Student: The target is toxin CSTX-20, from Araneoidea: MNRIILAAFVICAYLAVCEAKKCSSQSDCADDECCIQVTRFLSPTCRKLKQKDDFCLSEETKNEDKYLFACPCAPGLKCKPEKTTDDNGIVTFLNTRCVEE

The starting nanobody, numbered sequentially along its chain, is: QVQLVESGGGLVQPGGSLRLSCAASGFTFEDYAMGWYRQAPGKQRELVARFVDDDNTLYADSVKGRFTISGDNAKNTVYLQMNSLKPEDTAVYYCNALDLILLGRGIERHYWGQGTQVTVSS

A model of the two together, with the target as the first chain:
């Protein structure tokens, strides 16, 4: 991936965070959004729930305030890894995507 | 190799307090999000609290206001102060470290401790 393409991804991610509605809890966001803290340096913002085939976190927890790192899958979808390995307490989830329930 | 060792579990009466500790070794503490999960018999494991740094913590709704997670970078240790304990807090509590470097590369890797039993009963 060349520097222009990589820079475009960073700029788009930054602009999306800056333009997104700030939130303090899930109730500040639309029904198809979650209140998420993407990085520790930015305020939490509303972002769209994950859709079919989007990357998701296997060990997520819903709560009233905010999510960290990634929004959950949209209703009707579940987060499923393609492969899980467990090596004496080292658990790795690979290619984890939102899939139909 | 990364290792997580929990301590501080035990039997306590309702309304009591316990402080769990998780000593971590084998990594740079800042590269991980530390956390506590719990699993009651017959239940799925659930996140109780997550600690990234002093300004970035998360709690399950069921423990807000009663539990406090904190970290000591110098000791590579994360703590869970549990106050106003209820019978429904009875579970095995597991320390967890989520690798933030790998997460940025799309790989979700967790390190789990062996667990410490917390029992809240009269």
């Amino acid at each position: 991936m060349n520097r222009i393409i990589l820079a475009a991804f960073v700029i788009c991610a930054y602009l999306a965070v800056c333009e997104a509605k700030k939130c303090s809890s899930q109730s500040d966001c639309a029904d198809d959004e979650c209140c998420i803290q993407v990085t520790r340096f930015l305020s939490p913002t509303c972002r769209k729930l994950k859709q079919k085939d989007d990357f998701c976190l296997s060990e997520e927890t819903k709560n009233e305030d905010k999510y960290l790192f990634a929004c959950p899958c949209a209703p009707g979808l579940k987060c499923k890894p393609e492969k899980t390995t467990d090596d004496n307490g080292i658990v790795t989830f690979l290619n984890t995507r939102c899939v139909e329930e | 190799q990364v290792q997580l060792v929990e301590s501080g579990g035990g039997l306590v009466q309702p309304g009591g307090s316990l402080r769990l500790s998780c000593a971590a070794s084998g990594f740079t503490f800042e590269d991980y999000a530390m956390g506590w999960y719990r699993q009651a018999p017959g239940k799925q494991r659930e996140l109780v609290a997550r600690f990234v740094d002093d300004d970035n913590t998360l709690y399950a709704d069921s423990v807000k206001g009663r539990f406090t997670i904190s970290g000591d970078n110098a000791k590579n240790t994360v703590y869970l102060q549990m106050n106003s304990l209820k019978p429904e807090d009875t579970a095995v509590y597991y320390c967890n470290a989520l690798d933030l470097i790998l997460l940025g590369r799309g790989i979700e890797r967790h390190y789990w401790g062996q667990g410490t039993q917390v029992t809240v009963s009269s």

Tutor: Every structure and outcome here is a computed prediction, with no lab measurement behind it.

Student: What does E108F/H110Y do in CDR3?

Tutor: It is predicted to be severely damaging. The binder's E108 hydrogen-bonds to the backbone of target S58 and E59, while its H110 rests against target E59 and F93. Phenylalanine cannot replace those side-chain bonds, but the variant has no reliable placement on the target, so the cause is uncertain.

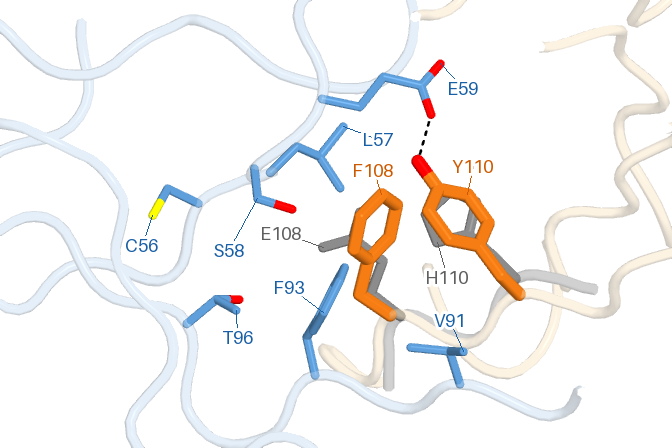
E108F/H110Y near target S58, E59 and F93, with old side chains gray, new ones orange and target residues blue. These views use one predicted model apiece and draw its polar contacts as dashes; the discussion ignores those that don't recur across predictions.

Student: And I107W/R109H, in the same loop?

Tutor: Predicted affinity decreases sharply. Tryptophan touches target L94 as isoleucine does, and histidine keeps arginine's contact with target I90 and hydrogen bond to T92. Elsewhere, the binder trades contacts with target R40, T61 and L68 for new ones with E59. The local contacts don't explain the loss.

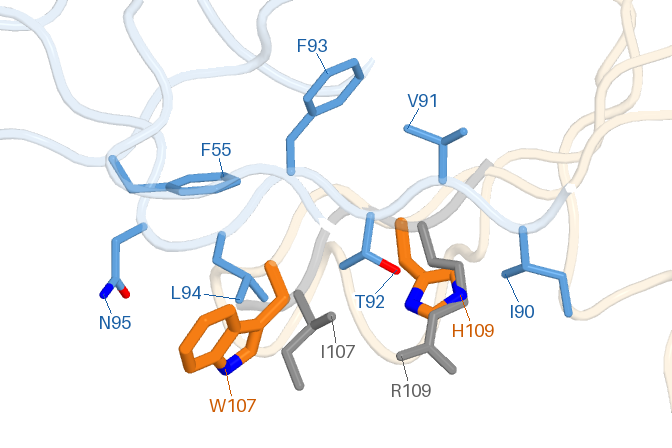
I107W/R109H beside target I90, T92 and L94.

Student: What about L100G alone?

Tutor: That is expected to be a much weaker binder. This CDR3 leucine lies against target F69, whereas glycine makes no lasting contact. Removing the side chain probably uncovers part of that hydrophobic ring, and may also loosen the loop.

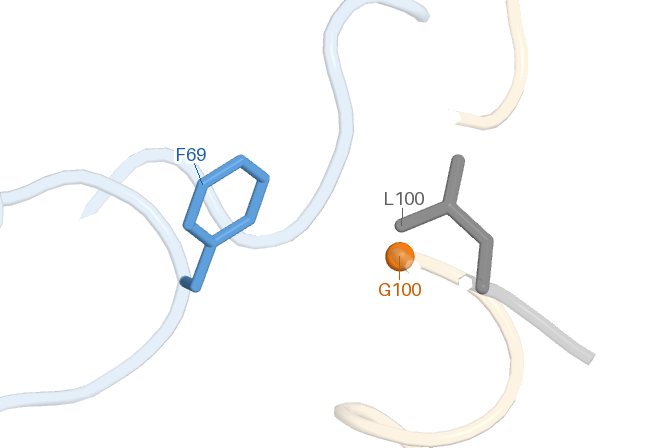
L100G next to target F69.

Student: How does E30D/Y111R fare?

Tutor: It is predicted to bind better and becomes the parent sequence. Binder position 30, in CDR1, has no steady contact with either side chain, and CDR3 position 111 touches target I90 with both. The binder's framework Y37 gains a hydrogen bond to target E59, which may help, but neither substitution can be credited alone.

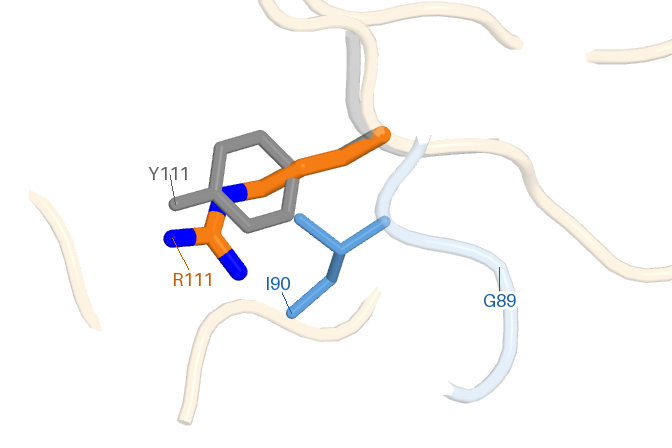
Y111R beside target G89 and I90.

Student: What happens with L58R/L98Q?

Tutor: It is predicted to weaken binding greatly. In CDR2, L58 touches target T61, N63 and L68. Arginine gains a hydrogen bond to target Q37 but brings its positive charge near target K66. In CDR3, L98 rests on target F69, which glutamine only grazes. Charge repulsion and lost hydrophobic contact could both contribute.

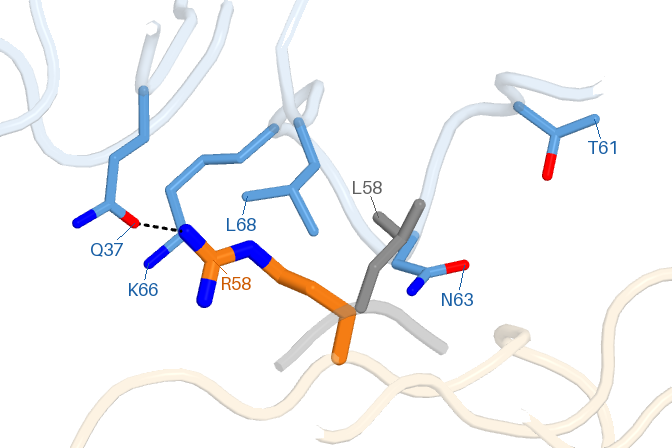
L58R among target Q37, N63, K66 and L68.

Student: And G106A?

Tutor: Predicted affinity increases, so this is the new parent sequence. Glycine at this CDR3 position makes no stable contact, while alanine reaches target F55. Its methyl group probably adds a little hydrophobic contact with the ring, and may steady the loop too.

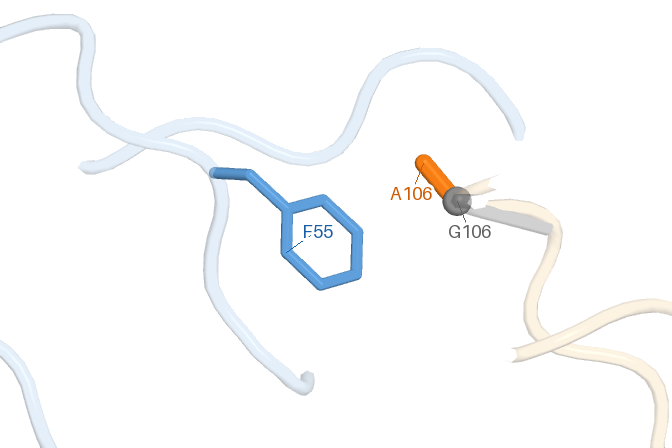
G106A next to target F55.

Student: What comes of L98V/E108Q?

Tutor: The variant is predicted to bind far worse, and its position on the target becomes uncertain. Valine shortens a binder side chain that meets target F69. Glutamine removes the charge from binder E108, whose carboxylate suits the backbone of target S58 and E59. Either substitution could be responsible.

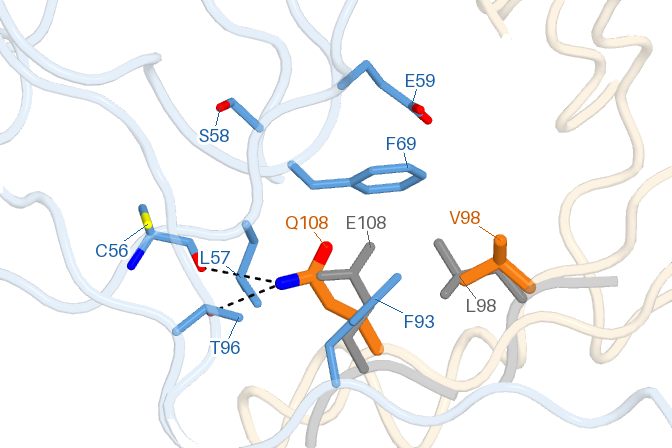
L98V/E108Q near target S58, E59 and F69.

Student: How about A106D/E108Y?

Tutor: Expect a much weaker binder. Aspartate still touches target F55, though it sets a charge against a hydrophobic ring. Tyrosine keeps the contacts with target L57, S58 and F93 and the backbone bond to F93, but loses glutamate's hydrogen bonds to S58 and E59. That suggests filling the space is not enough, although the aspartate may share the blame.

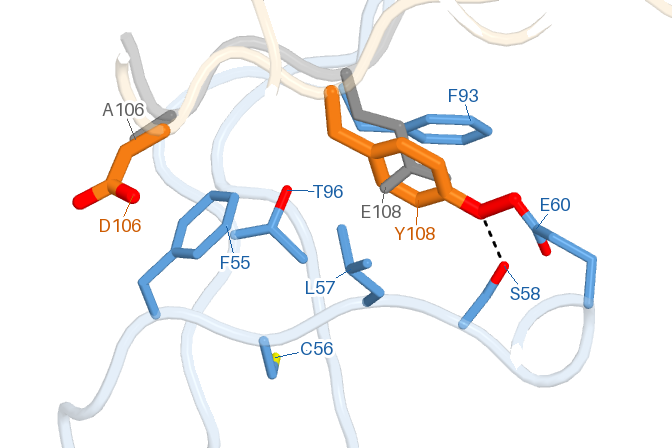
A106D/E108Y near target F55, L57, S58 and F93.

Student: What does L58I/L103Y give?

Tutor: A large decrease in predicted affinity. Isoleucine at binder position 58 keeps target L68 while exchanging Y67 for T61 and K62. In CDR3, L103 touches target F69, but tyrosine finds no steady partner. Losing that contact is a plausible cause, though the pair cannot be separated.

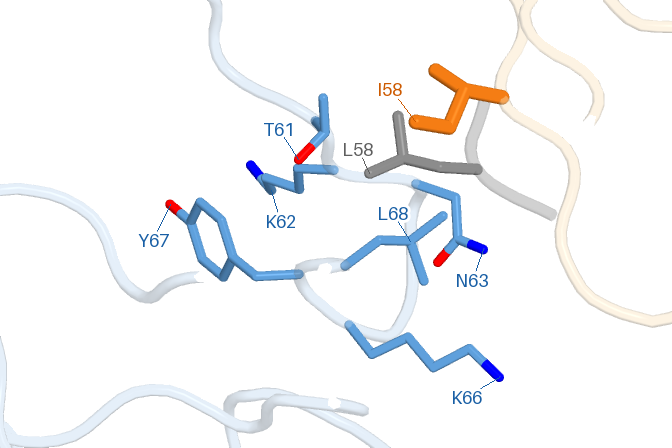
L58I among target T61, K62, Y67 and L68.

Student: And R50N/T57F, both in CDR2?

Tutor: That pair is predicted to be very damaging. Binder R50 forms a salt bridge with target E59 and leans on L68. The shorter, neutral asparagine touches target T61 and L68 but gives up the bridge. Binder T57 only brushes the target, and phenylalanine gains no firm contact in compensation.

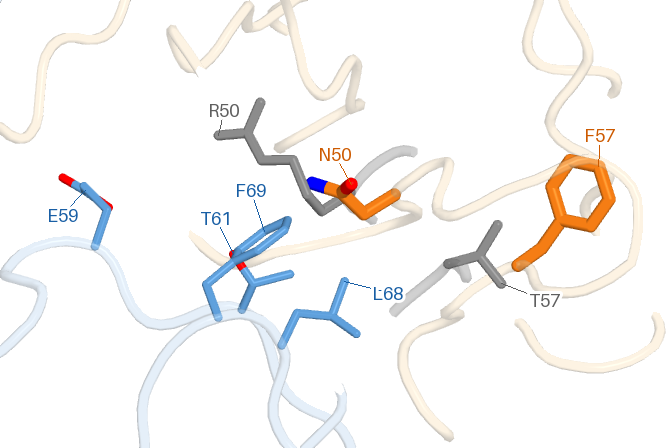
R50N/T57F near target E59, T61 and L68.

Student: What about A106G/H110Y?

Tutor: It is predicted to bind worse. Glycine retains only a faint contact with target F55, undoing the earlier gain. Tyrosine keeps histidine's contacts with target E59 and F93 and its backbone bond to V91, while E59's salt bridge passes from binder R50 to R45. The missing methyl could explain the decline, leaving tyrosine's own effect unclear.

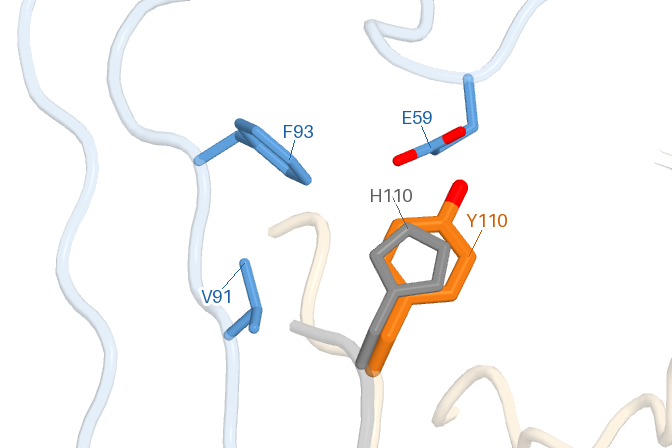
H110Y beside target E59, V91 and F93.

Student: What does R50G do by itself?

Tutor: It is predicted to weaken binding substantially. Both the salt bridge to target E59 and the contact with L68 vanish, the nanobody shifts, and its Y37 and L47 lose E59 too. The long arginine side chain seems to help hold the binder in position.

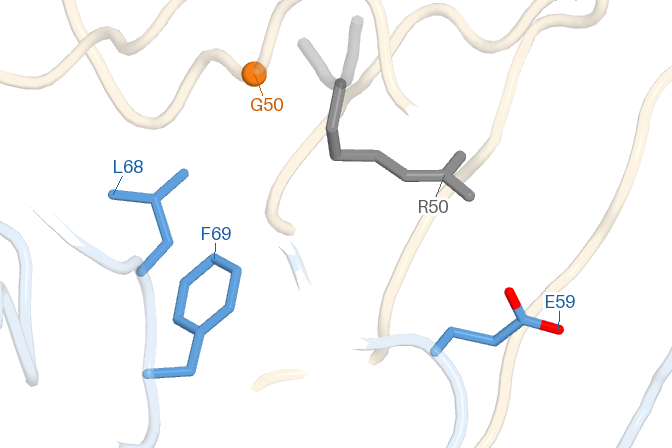
R50G near target E59, L68 and F69.

Student: And N96G, at the base of CDR3?

Tutor: Predicted affinity falls steeply. Neither asparagine nor glycine touches the target consistently, so direct contacts offer no explanation. The binder's N96 may support the loop's shape, which a flexible glycine could disturb.

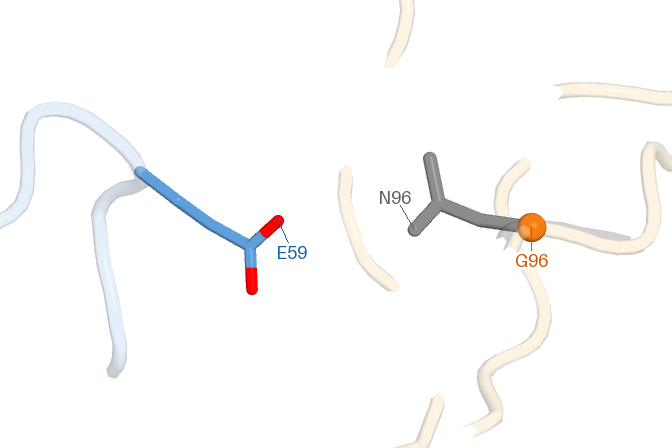
N96G with target E59.

Student: How does Y59R/R111Y turn out?

Tutor: It is expected to be a weaker binder. In CDR2, Y59 grazes target N63, and arginine loses even that. Binder position 111 meets target I90 either way. Arginine there accompanied an earlier gain, so it may be preferred, but neither variant isolates it.

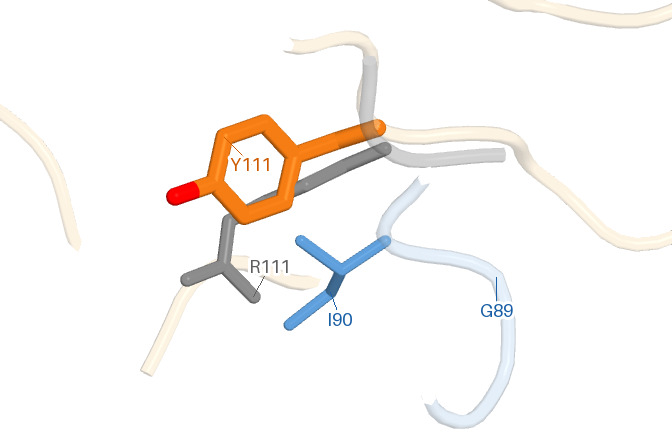
R111Y beside target G89 and I90.

Student: What about E108L/R109V?

Tutor: This one is predicted to bind much worse. Leucine touches target F55, L57, F93 and T96 but cannot make glutamate's hydrogen bonds to S58 and E59. Valine touches target T92 but loses arginine's hydrogen bond to it and the contact with I90. Hydrophobic contact seems a poor exchange for these polar bonds.

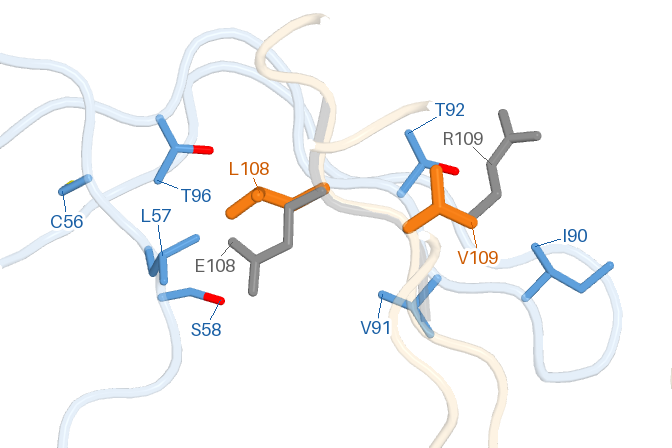
E108L/R109V near target L57, S58, I90 and T92.

Student: And R109P?

Tutor: It is predicted to be highly damaging. Proline only skims target V91 and T92, losing the I90 contact and the T92 hydrogen bond. Its neighbours, binder residues 108 and 110, pair backbone to backbone with a target strand, and proline's rigid ring probably fits that arrangement badly.

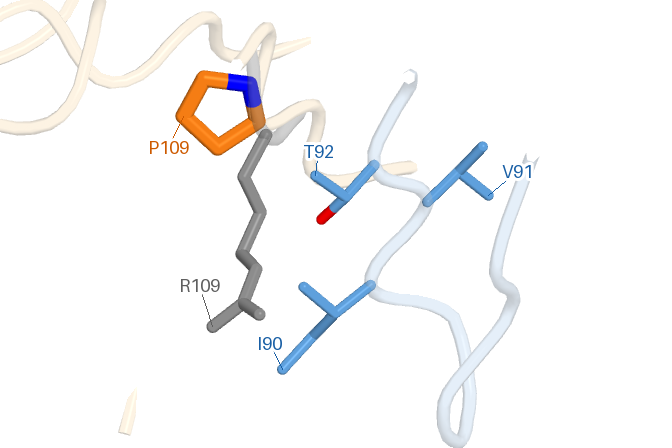
R109P beside target I90, V91 and T92.

Student: What is the effect of L98F/R109Q?

Tutor: It is predicted to be advantageous and becomes the parent sequence. Phenylalanine keeps leucine's contact with target F69 and also reaches L57. Glutamine preserves the I90 contact and T92 hydrogen bond on the target, and adds close contact with T92. Binder R50 now touches target T61 and F69, while binder Y37 and L47 leave target E59. Fuller hydrophobic coverage may explain the gain, but the credit cannot be divided.

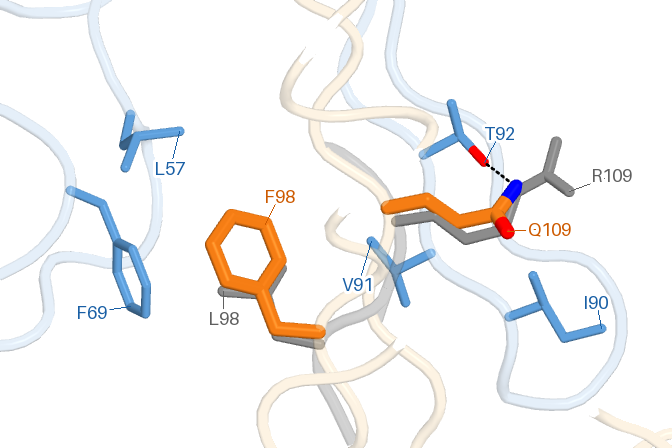
L98F/R109Q near target L57, F69, I90 and T92.

Student: And A106G on this parent sequence?

Tutor: Predicted affinity decreases, so alanine stays. Glycine hardly reaches target F55, whereas alanine sits against it. This mirrors G106A and supports a role for the methyl group.

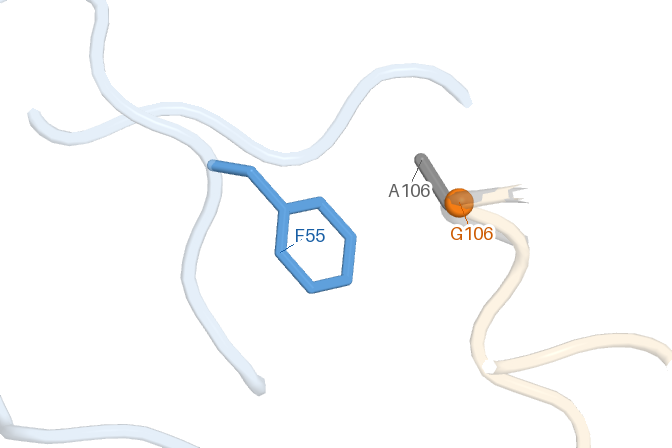
A106G next to target F55.

Student: Which design is best overall?

Tutor: The one carrying E30D/L98F/G106A/R109Q/Y111R, which is predicted to bind far better than the start, with a confidently modelled interface: QVQLVESGGGLVQPGGSLRLSCAASGFTFDDYAMGWYRQAPGKQRELVARFVDDDNTLYADSVKGRFTISGDNAKNTVYLQMNSLKPEDTAVYYCNAFDLILLGRAIEQHRWGQGTQVTVSS

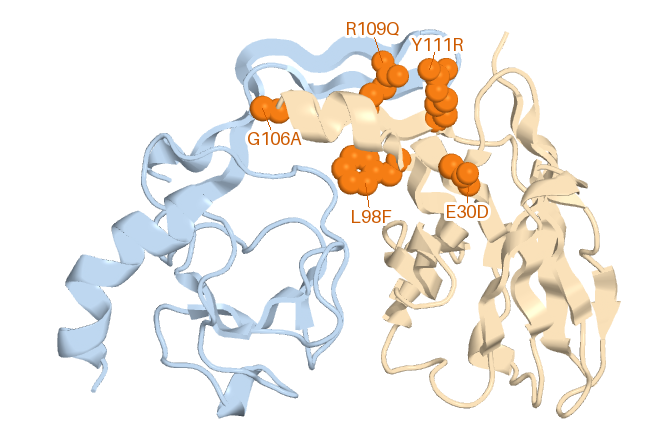
The final complex, with the target pale blue, the binder pale orange and side chains that differ from the start as orange spheres.

Student: So what does this target want from a binder?

Tutor: The predictions favor hydrophobic side chains around target F55, L57 and F69, here the binder's F98, L100, L103 and A106. They also favor a CDR3 backbone that pairs with target G89, V91 and F93 through binder W112, H110 and E108. Every variant replacing E108 does much worse, though always with a second substitution, which suggests its carboxylate suits target S58 and E59. At binder position 109, the best design uses glutamine to hydrogen-bond to target T92, but the histidine variant shows that this bond alone is no guarantee.

In CDR2, the predictions favor the binder's long R50 and hydrophobic L58 against target T61 and L68. They argue against glycine at binder positions 50, 96, 100 and 106 and against proline at 109. Less certainly, they discourage polar or charged side chains facing target F55 and F69, and positive charge beside target K66.